# Mutating a helical minibinder against a FeoA-like protein

The binder covered a patch of β-strands and the proline-containing loop between them, with a target helix at one edge. This surface offered an exposed tyrosine, several aliphatic side chains and backbone groups available for hydrogen bonding. It belonged to the ferrous iron transporter FeoA-like domain-containing protein from Bacillota.

Target sequence: MENQNTLNKIKSNNYVEVINLDVNGDMRRRFLDLGIIKGTRIKILYRSPLGDPRAYLIRGAVIAIRDEEAEHIYVQSINKEMN

Starting binder, 63 residues: MTEYEEAIEFVENADLDDPEQIERALRLLTKLAPHPEKFSSAEMARVIVLYAKVKERREELSQ

In silico complex, binder last:
């Protein structure tokens, strides 16, 4: 049993680390251009007033990702380092 | 100016101690929410974050 989930299922105000991308083609290219690769740390911020998309903090930038896209990003929970 | 630019300009200059300006900020940001395809990922993220912050301020003032 693996301790991983897709990005869209993580509760707000949590930190995760990217394990894998389950997507090909243009969407994969977009994720790579945004810096979403294995090892990237992401903080889950807020949902749109309508529930989707959601804002994330990724490599110092805040970007919106739809749940439909985020479900292809596999992550694992991490504890924020206090240092 | 675009609808996005007008909304952001208002929100960035709004007096968040004034309930009428808080409500207007939330209305302007809410009008952008249904149309994420019209904005970059960064622009939509800014809308989302600003909405959350202004809404938090409204809740603080209502207590």
């Amino acid at each position: 049993m693996e301790n991983q989930n897709t990005l869209n299922k993580i509760k707000s105000n949590n930190y995760v680390e990217v394990i894998n991308l389950d997507v090909n083609g243009d969407m994969r290219r977009r994720f790579l251009d945004l810096g979403i690769i294995k090892g990237t740390r992401i903080k889950i911020l807020y949902r749109s007033p309508l529930g989707d998309p959601r804002a994330y903090l990724i490599r110092g930038a805040v970007i919106a990702i739809r749940d439909e896209e985020a479900e292809h990003i596999y992550v694992q929970s991490i504890n924020k380092e206090m240092n | 100016m675009t609808e996005y630019e007008e909304a952001i300009e208002f929100v960035e200059n709004a007096d968040l101690d004034d309930p009428e300006q808080i409500e207007r900020a939330l209305r302007l940001l809410t009008k952008l929410a249904p149309h994420p395809e019209k904005f970059s990922s960064a622009e939509m993220a800014r809308v989302i974050v600003l909405y959350a912050k202004v809404k938090e301020r409204r809740e603080e003032l209502s207590q």

Every structure and every effect on binding described here was computed, so each is a plausible estimate rather than a measurement.

The binder's third helix made most of the starting contacts, running from Ser41 beside target Ala64 to Ala52 and Lys53 beside target Tyr46. The end of its second helix and the following loop met target Pro49, Leu50 and Pro53. A script chose the mutations, and each mutant was built from and compared with the reference, meaning the best design up to that point.

## p.Ile48Gln + p.Ala52Val

Predicted binding was greatly reduced by p.Ile48Gln + p.Ala52Val. In the reference, binder Ile48 sat among target Tyr46, Arg47, Ser48, Pro53, Arg54 and Ala55, while Ala52, one helical turn along, rested on Tyr46. The mutant could not be placed reliably on the target. Burying a polar amide at 48 or crowding the tyrosine with valine could each have been responsible.

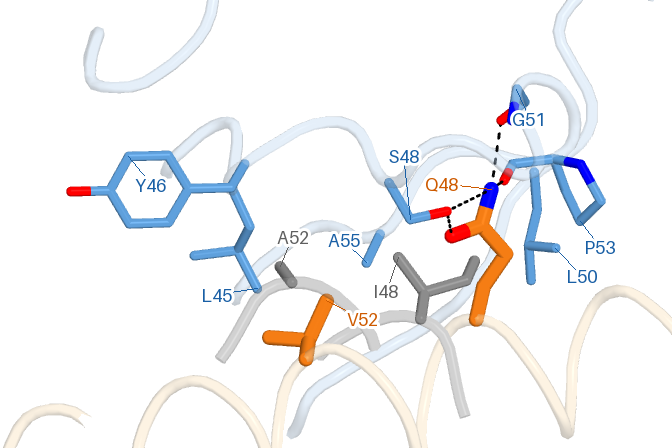
The p.Ile48Gln + p.Ala52Val sites, with old side chains in gray, new ones in orange and target residues, including Tyr46, Pro53 and Ala55, in blue. Dashes in these pictures mark polar contacts in a single prediction; a bond that most other predictions lack is treated as absent in the text.

## p.Glu20Ala

With p.Glu20Ala, predicted binding was essentially unchanged. Neither glutamate nor alanine at this second-helix position made a lasting contact with the target, so the lost charge probably mattered little to the interface. The mutation was not kept.

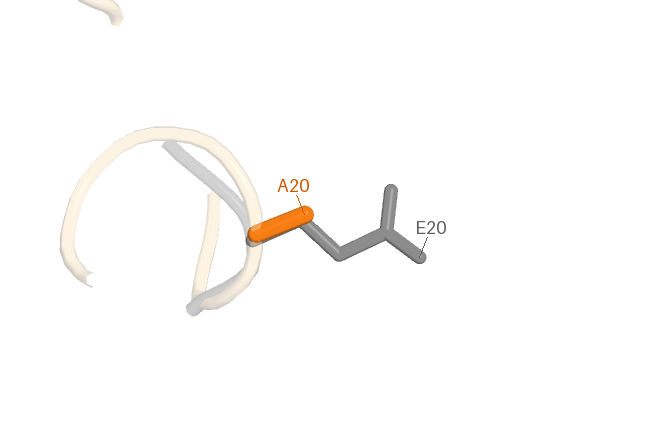
The p.Glu20Ala site, with no target residue near enough to draw.

## p.Met44Trp

The calculation strongly disfavored p.Met44Trp. Binder Met44, in the third helix, had lain against target Pro53 and Ala64, and with tryptophan no dependable arrangement of the complex emerged. Methionine is slender and can bend into a narrow space, whereas the rigid indole presumably needed more room than this site offered.

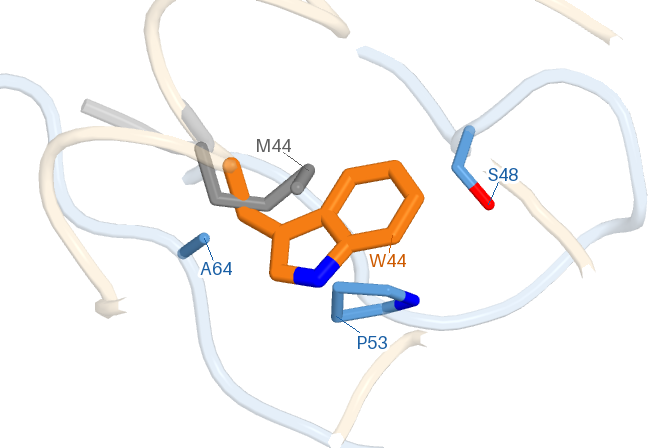
The p.Met44Trp mutation beside target Ser48, Pro53 and Ala64.

## p.Tyr51Ile + p.Ala52Ile

The pair p.Tyr51Ile + p.Ala52Ile sharply reduced predicted binding. Binder Tyr51 had leaned on target Pro49, and Ala52 on target Tyr46, but the mutant's position was too uncertain to assign contacts. Aromatic rings often sit well against proline, and isoleucine lacks that flat face. Extra bulk at 52 was an equally possible cause.

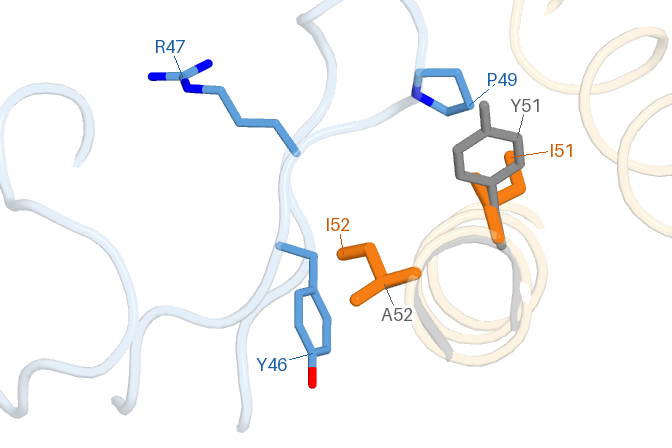
The p.Tyr51Ile + p.Ala52Ile mutant laid onto the reference pose, near target Tyr46, Arg47 and Pro49.

## p.Met44Glu

Predicted binding fell steeply with p.Met44Glu. Where methionine had covered target Pro53 and Ala64, glutamate left the binder without a well-defined placement. The two side chains are similar in length, which suggested a problem of polarity: a carboxylate would give up water here and get little in return from proline and alanine.

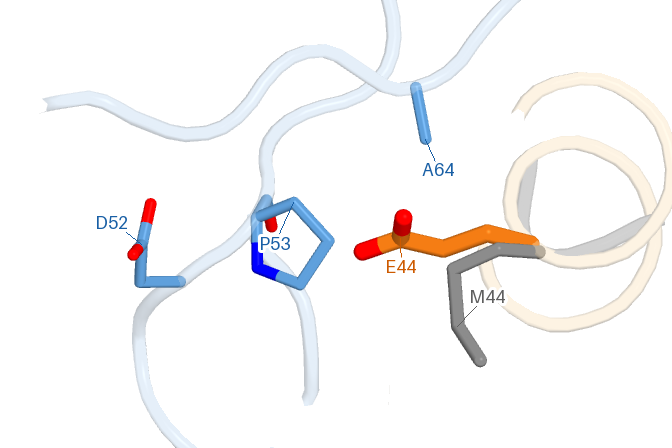
The p.Met44Glu mutant laid onto the reference pose, with target Asp52, Pro53 and Ala64.

## p.Pro36Trp + p.Ala52Tyr

The mutant p.Pro36Trp + p.Ala52Tyr was heavily disfavored by the calculation. In the binder's loop, Trp36 kept the proline's contact with target Pro53 and also reached Arg66. Binder Tyr52 stayed against target Tyr46 and added a hydrogen bond to the backbone of Arg47.

Elsewhere, however, binder Ala33 lost target Pro49, Ile48 lost target Arg47, and Val49 lost target Tyr46. One or both large rings may have shifted the binder, so that new contacts came at the expense of the existing fit.

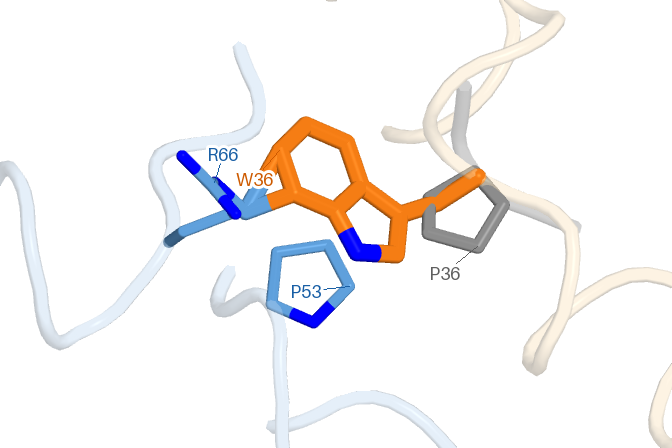
The p.Pro36Trp mutation with target Pro53 and Arg66.

## p.Ala42Leu + p.Met44Val

Together, p.Ala42Leu + p.Met44Val reduced predicted binding. Binder Ala42, in the third helix, had only grazed target Val62, and leucine merely brushed Val62 and Ile63. Binder Val44 still met target Pro53 and Ala64, but Ile48 lost target Arg47. Valine preserved the nonpolar character of position 44, though it is shorter than methionine and less suited to a helix. Its effect could not be separated from the leucine's.

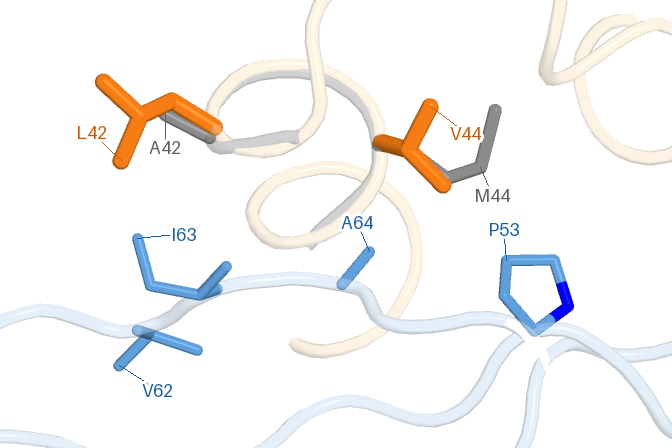
The p.Ala42Leu + p.Met44Val mutations against target Pro53, Val62, Ile63 and Ala64.

## p.Ala52Met

On its own, p.Ala52Met greatly reduced predicted binding. Methionine touched target Tyr46 as alanine had, yet binder Ile48 again lost target Arg47. Since even a flexible, nonpolar replacement fared badly, size was the likely difficulty: alanine seemed to let the helix lie close to the tyrosine. That reading also fitted the earlier double mutants with valine, isoleucine or tyrosine here.

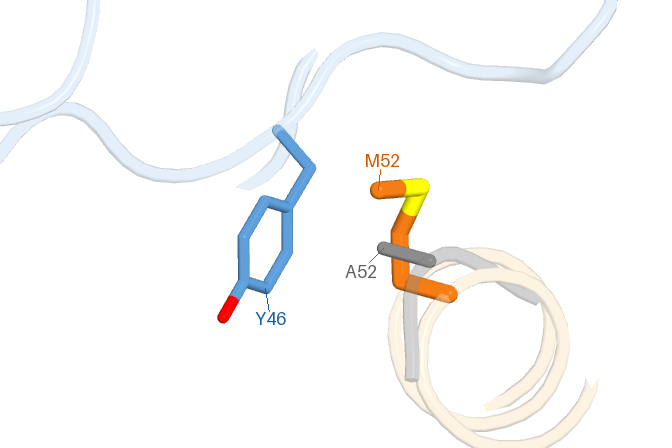
The p.Ala52Met mutation next to target Tyr46.

## p.Ile48Met

The calculation strongly disfavored p.Ile48Met. Isoleucine had nestled between the target stretches Tyr46 to Ser48 and Pro53 to Ala55, whereas methionine gave no trustworthy model of the complex. Both residues are hydrophobic and similar in volume, so this site appeared to depend on isoleucine's compact, branched shape.

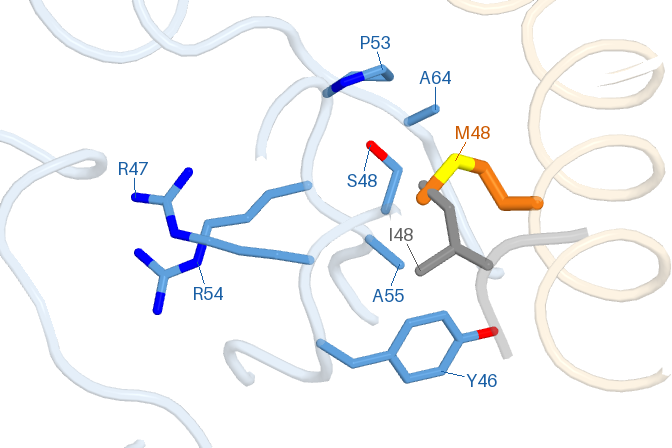
The p.Ile48Met mutation among target residues including Tyr46, Arg47, Pro53 and Ala55.

## p.Ile48Glu + p.Ala52Glu

A large reduction in predicted binding followed p.Ile48Glu + p.Ala52Glu. Both original binder residues had lain against target Tyr46, with Ile48 also reaching the loop around Pro53, and the mutant had no reliable placement. Buried charge, excess length at 52 and repulsion between glutamates a turn apart could all have contributed.

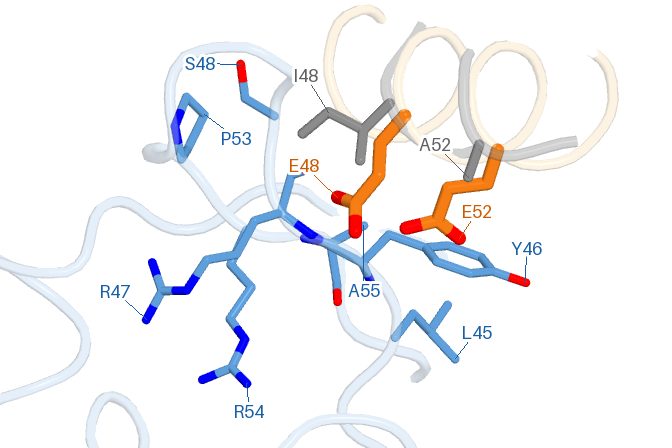
The p.Ile48Glu + p.Ala52Glu mutant laid onto the reference pose, near target Tyr46, Arg47, Pro53 and Arg54.

## p.Ser41Leu

Predicted binding was about the same after p.Ser41Leu. At the start of the third helix, serine had formed a backbone-to-backbone hydrogen bond with target Ala64, and its hydroxyl had also bonded to that residue's backbone. Leucine kept the main-chain bond and exchanged the hydroxyl's bond for packing against target Arg30, Leu34 and Ile63. Gain and loss may have balanced, and the reference kept serine.

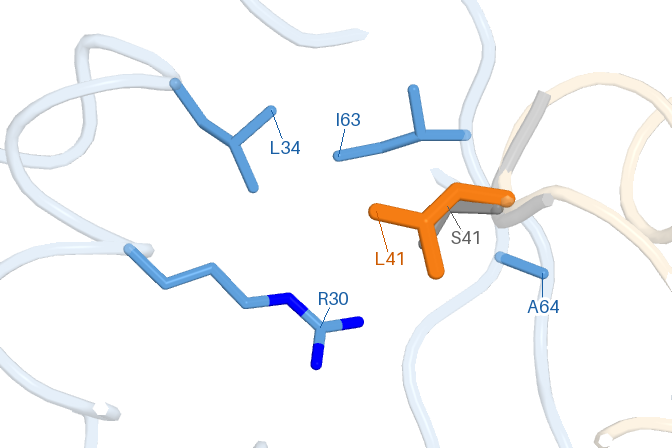
The p.Ser41Leu mutation with target Arg30, Leu34, Ile63 and Ala64.

## p.Asp17Asn

The calculation was largely indifferent to p.Asp17Asn. This binder loop residue had no persistent target contact in either form, and the mutation removed a charge while roughly preserving shape. The starting design remained the reference.

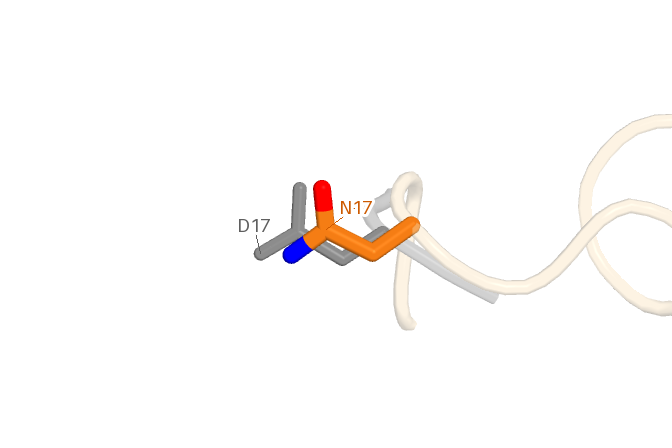
The p.Asp17Asn site, with no target residue within drawing range.

## p.Lys38Arg + p.Ala45Gly

Predicted binding was improved by p.Lys38Arg + p.Ala45Gly, and this mutant became the reference. Binder loop position 38 made no steady contact as lysine or arginine. In the third helix, Ala45 had pressed on target Val62, Ile63 and Ala64, while glycine only skimmed those residues and Ala55. Binder Ala33 also lost target Leu50, Met44 lost target Pro53, and the Ser41 hydroxyl lost its bond to target Ala64.

These thinner contacts did not explain the gain. Removing a methyl group may have eased the helix's fit against the strand, despite glycine's usual cost to helix stability, but neither mutation was tested alone.

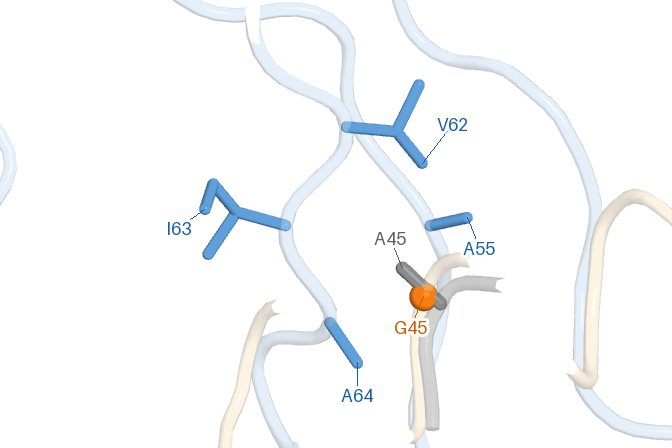
The p.Ala45Gly mutation facing target Ala55, Val62, Ile63 and Ala64.

## p.Met1Pro

Against the new reference, p.Met1Pro left predicted binding practically unchanged and was not retained. Neither residue held a contact with the target, and proline's restricted backbone was probably easy to accommodate at the binder's amino terminus.

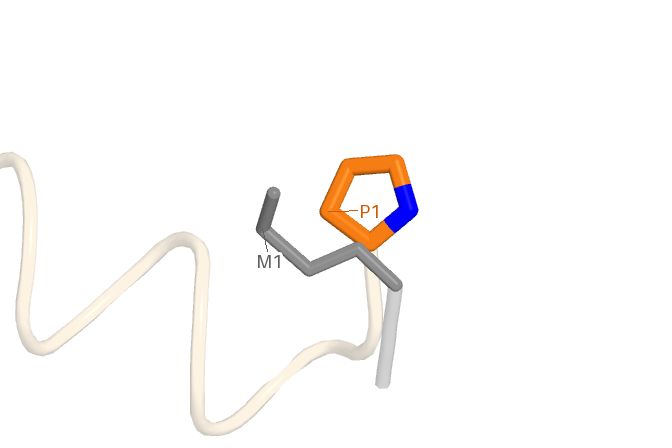
The p.Met1Pro site, with no target residue close enough to show.

## p.Val11Ala

No appreciable change in predicted binding came from p.Val11Ala. This first-helix position had no stable target contact before or after. Binder Ala33 regained target Leu50, and the Ser41 hydroxyl again bonded to the backbone of target Ala64. Their return without benefit suggested that these contacts carried little weight, and valine stayed.

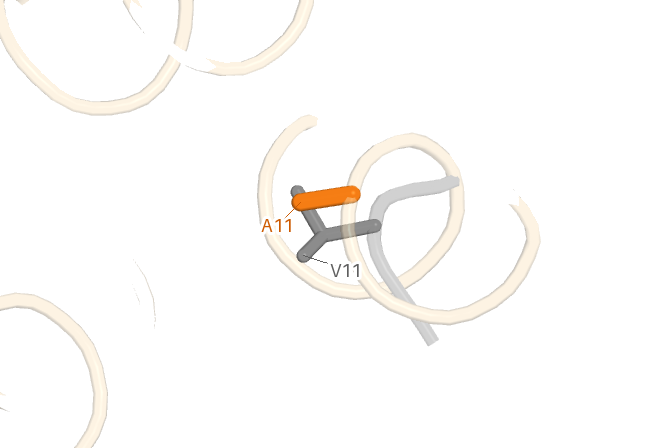
The p.Val11Ala site, too far from the target for any of its residues to appear.

## p.Glu6Ile

The mutation p.Glu6Ile was roughly neutral in the calculation and was not carried forward. It replaced a charged side chain with a hydrophobic one in the binder's first helix, but neither engaged the target consistently, which probably explained why so large a chemical change mattered so little.

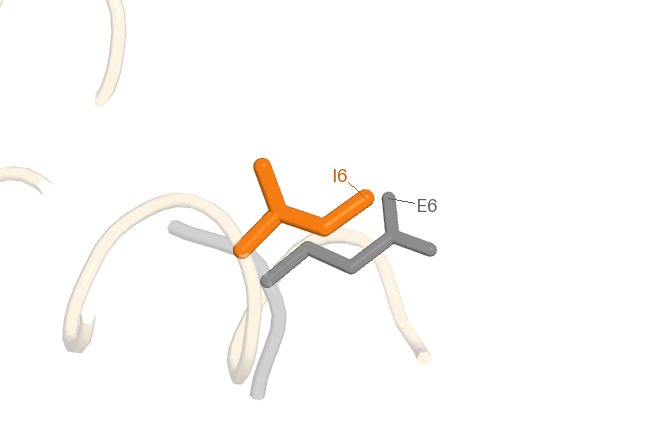
The p.Glu6Ile site, with no target residue nearby to draw.

## p.Ala42Ile + p.Arg46Ile

The calculation disfavored p.Ala42Ile + p.Arg46Ile. Before and after, binder position 42 only brushed target Val62 and Ile63, and position 46 only brushed Val62. The Ser41 hydroxyl regained its bond to target Ala64, so the contacts offered no clear cause. The β-branched isoleucines may have destabilized the third helix without adding useful packing.

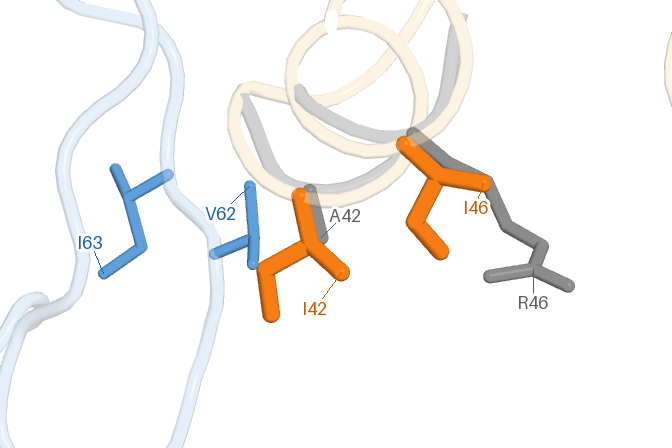
The p.Ala42Ile + p.Arg46Ile mutations near target Val62 and Ile63.

## p.Pro34Lys

With p.Pro34Lys, predicted binding improved, and the mutation joined Arg38 and Gly45 in the reference. At the end of the binder's second helix, lysine lay against target Leu50 just as proline had, so no new partner accounted for the gain. Lysine's methylene chain can cover a leucine while its charge stays in water, and replacing proline may also have let the end of the helix relax.

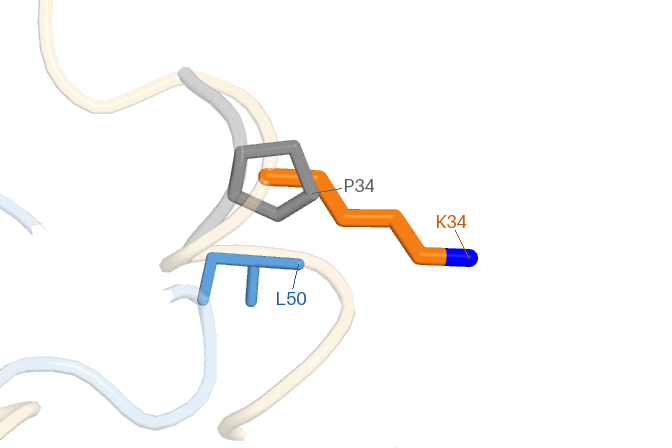
The p.Pro34Lys mutation beside target Leu50.

## p.Ala42Gly + p.Tyr51Leu

Predicted binding was reduced by p.Ala42Gly + p.Tyr51Leu, so the reference stood. Binder Gly42 grazed target Val62 and Ile63 as alanine had. Leu51 kept the tyrosine's contact with target Pro49, but binder Ala33 lost its own contact with that proline. Another glycine could have loosened the helix, or the missing aromatic ring could have altered the fit around Pro49.

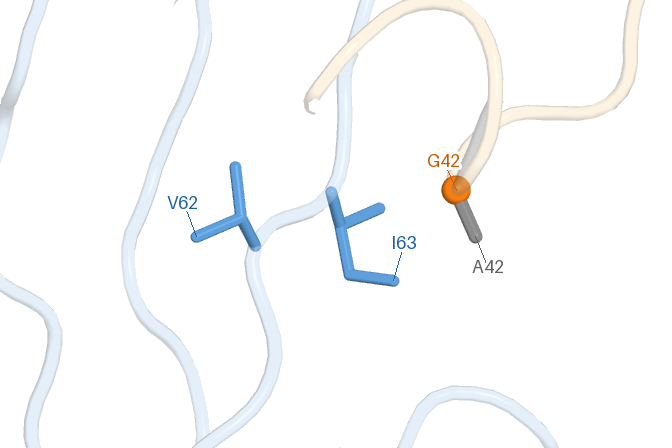
The p.Ala42Gly mutation with target Val62 and Ile63.

## The final design and what the target wants

The best design overall was p.Pro34Lys + p.Lys38Arg + p.Ala45Gly. Its predicted binding was greatly improved over the start, and its interface was modelled with confidence.

Final sequence: MTEYEEAIEFVENADLDDPEQIERALRLLTKLAKHPERFSSAEMGRVIVLYAKVKERREELSQ

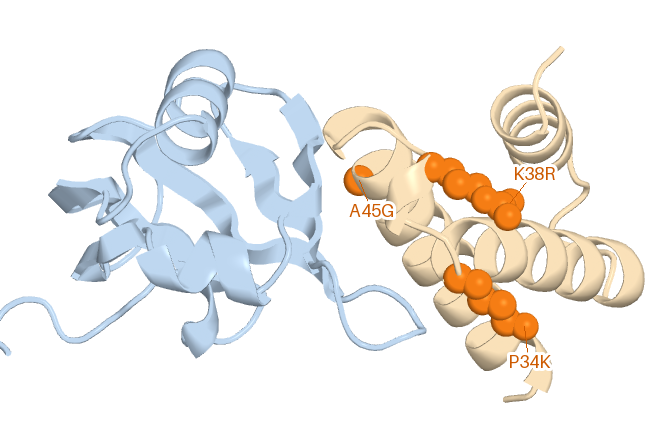
The whole final complex, with the target in pale blue, the binder in pale orange and side chains that differ from the start as orange spheres.

The third helix carried most of this interface. At its center, the predictions favored branched, nonpolar Ile48 between target Tyr46 and Pro53, flexible Met44 over target Pro53 and Ala64, and small Ala52 beside Val49 on target Tyr46. Binder Ser41 hydrogen-bonded to target Arg30 and, through its backbone, to Ala64, although leucine had been tolerated there in the starting design.

Along the target loop, binder Ala33 and Tyr51 covered Pro49, binder Pro36 met Pro53, and the predictions preferred lysine to proline at binder position 34, against Leu50. They favored Gly45 and Arg38 as a pair, while support for Tyr51, Pro36 and Ala42 came only from disfavored double mutants.

The predictions argued against a charge or a large ring at 44, against replacing Ile48 even with methionine, and against every larger residue tried at 52. Single mutations away from the interface made little difference. Overall, they favored a helix lying close to the strands, with nonpolar side chains matched in size and shape to the space available.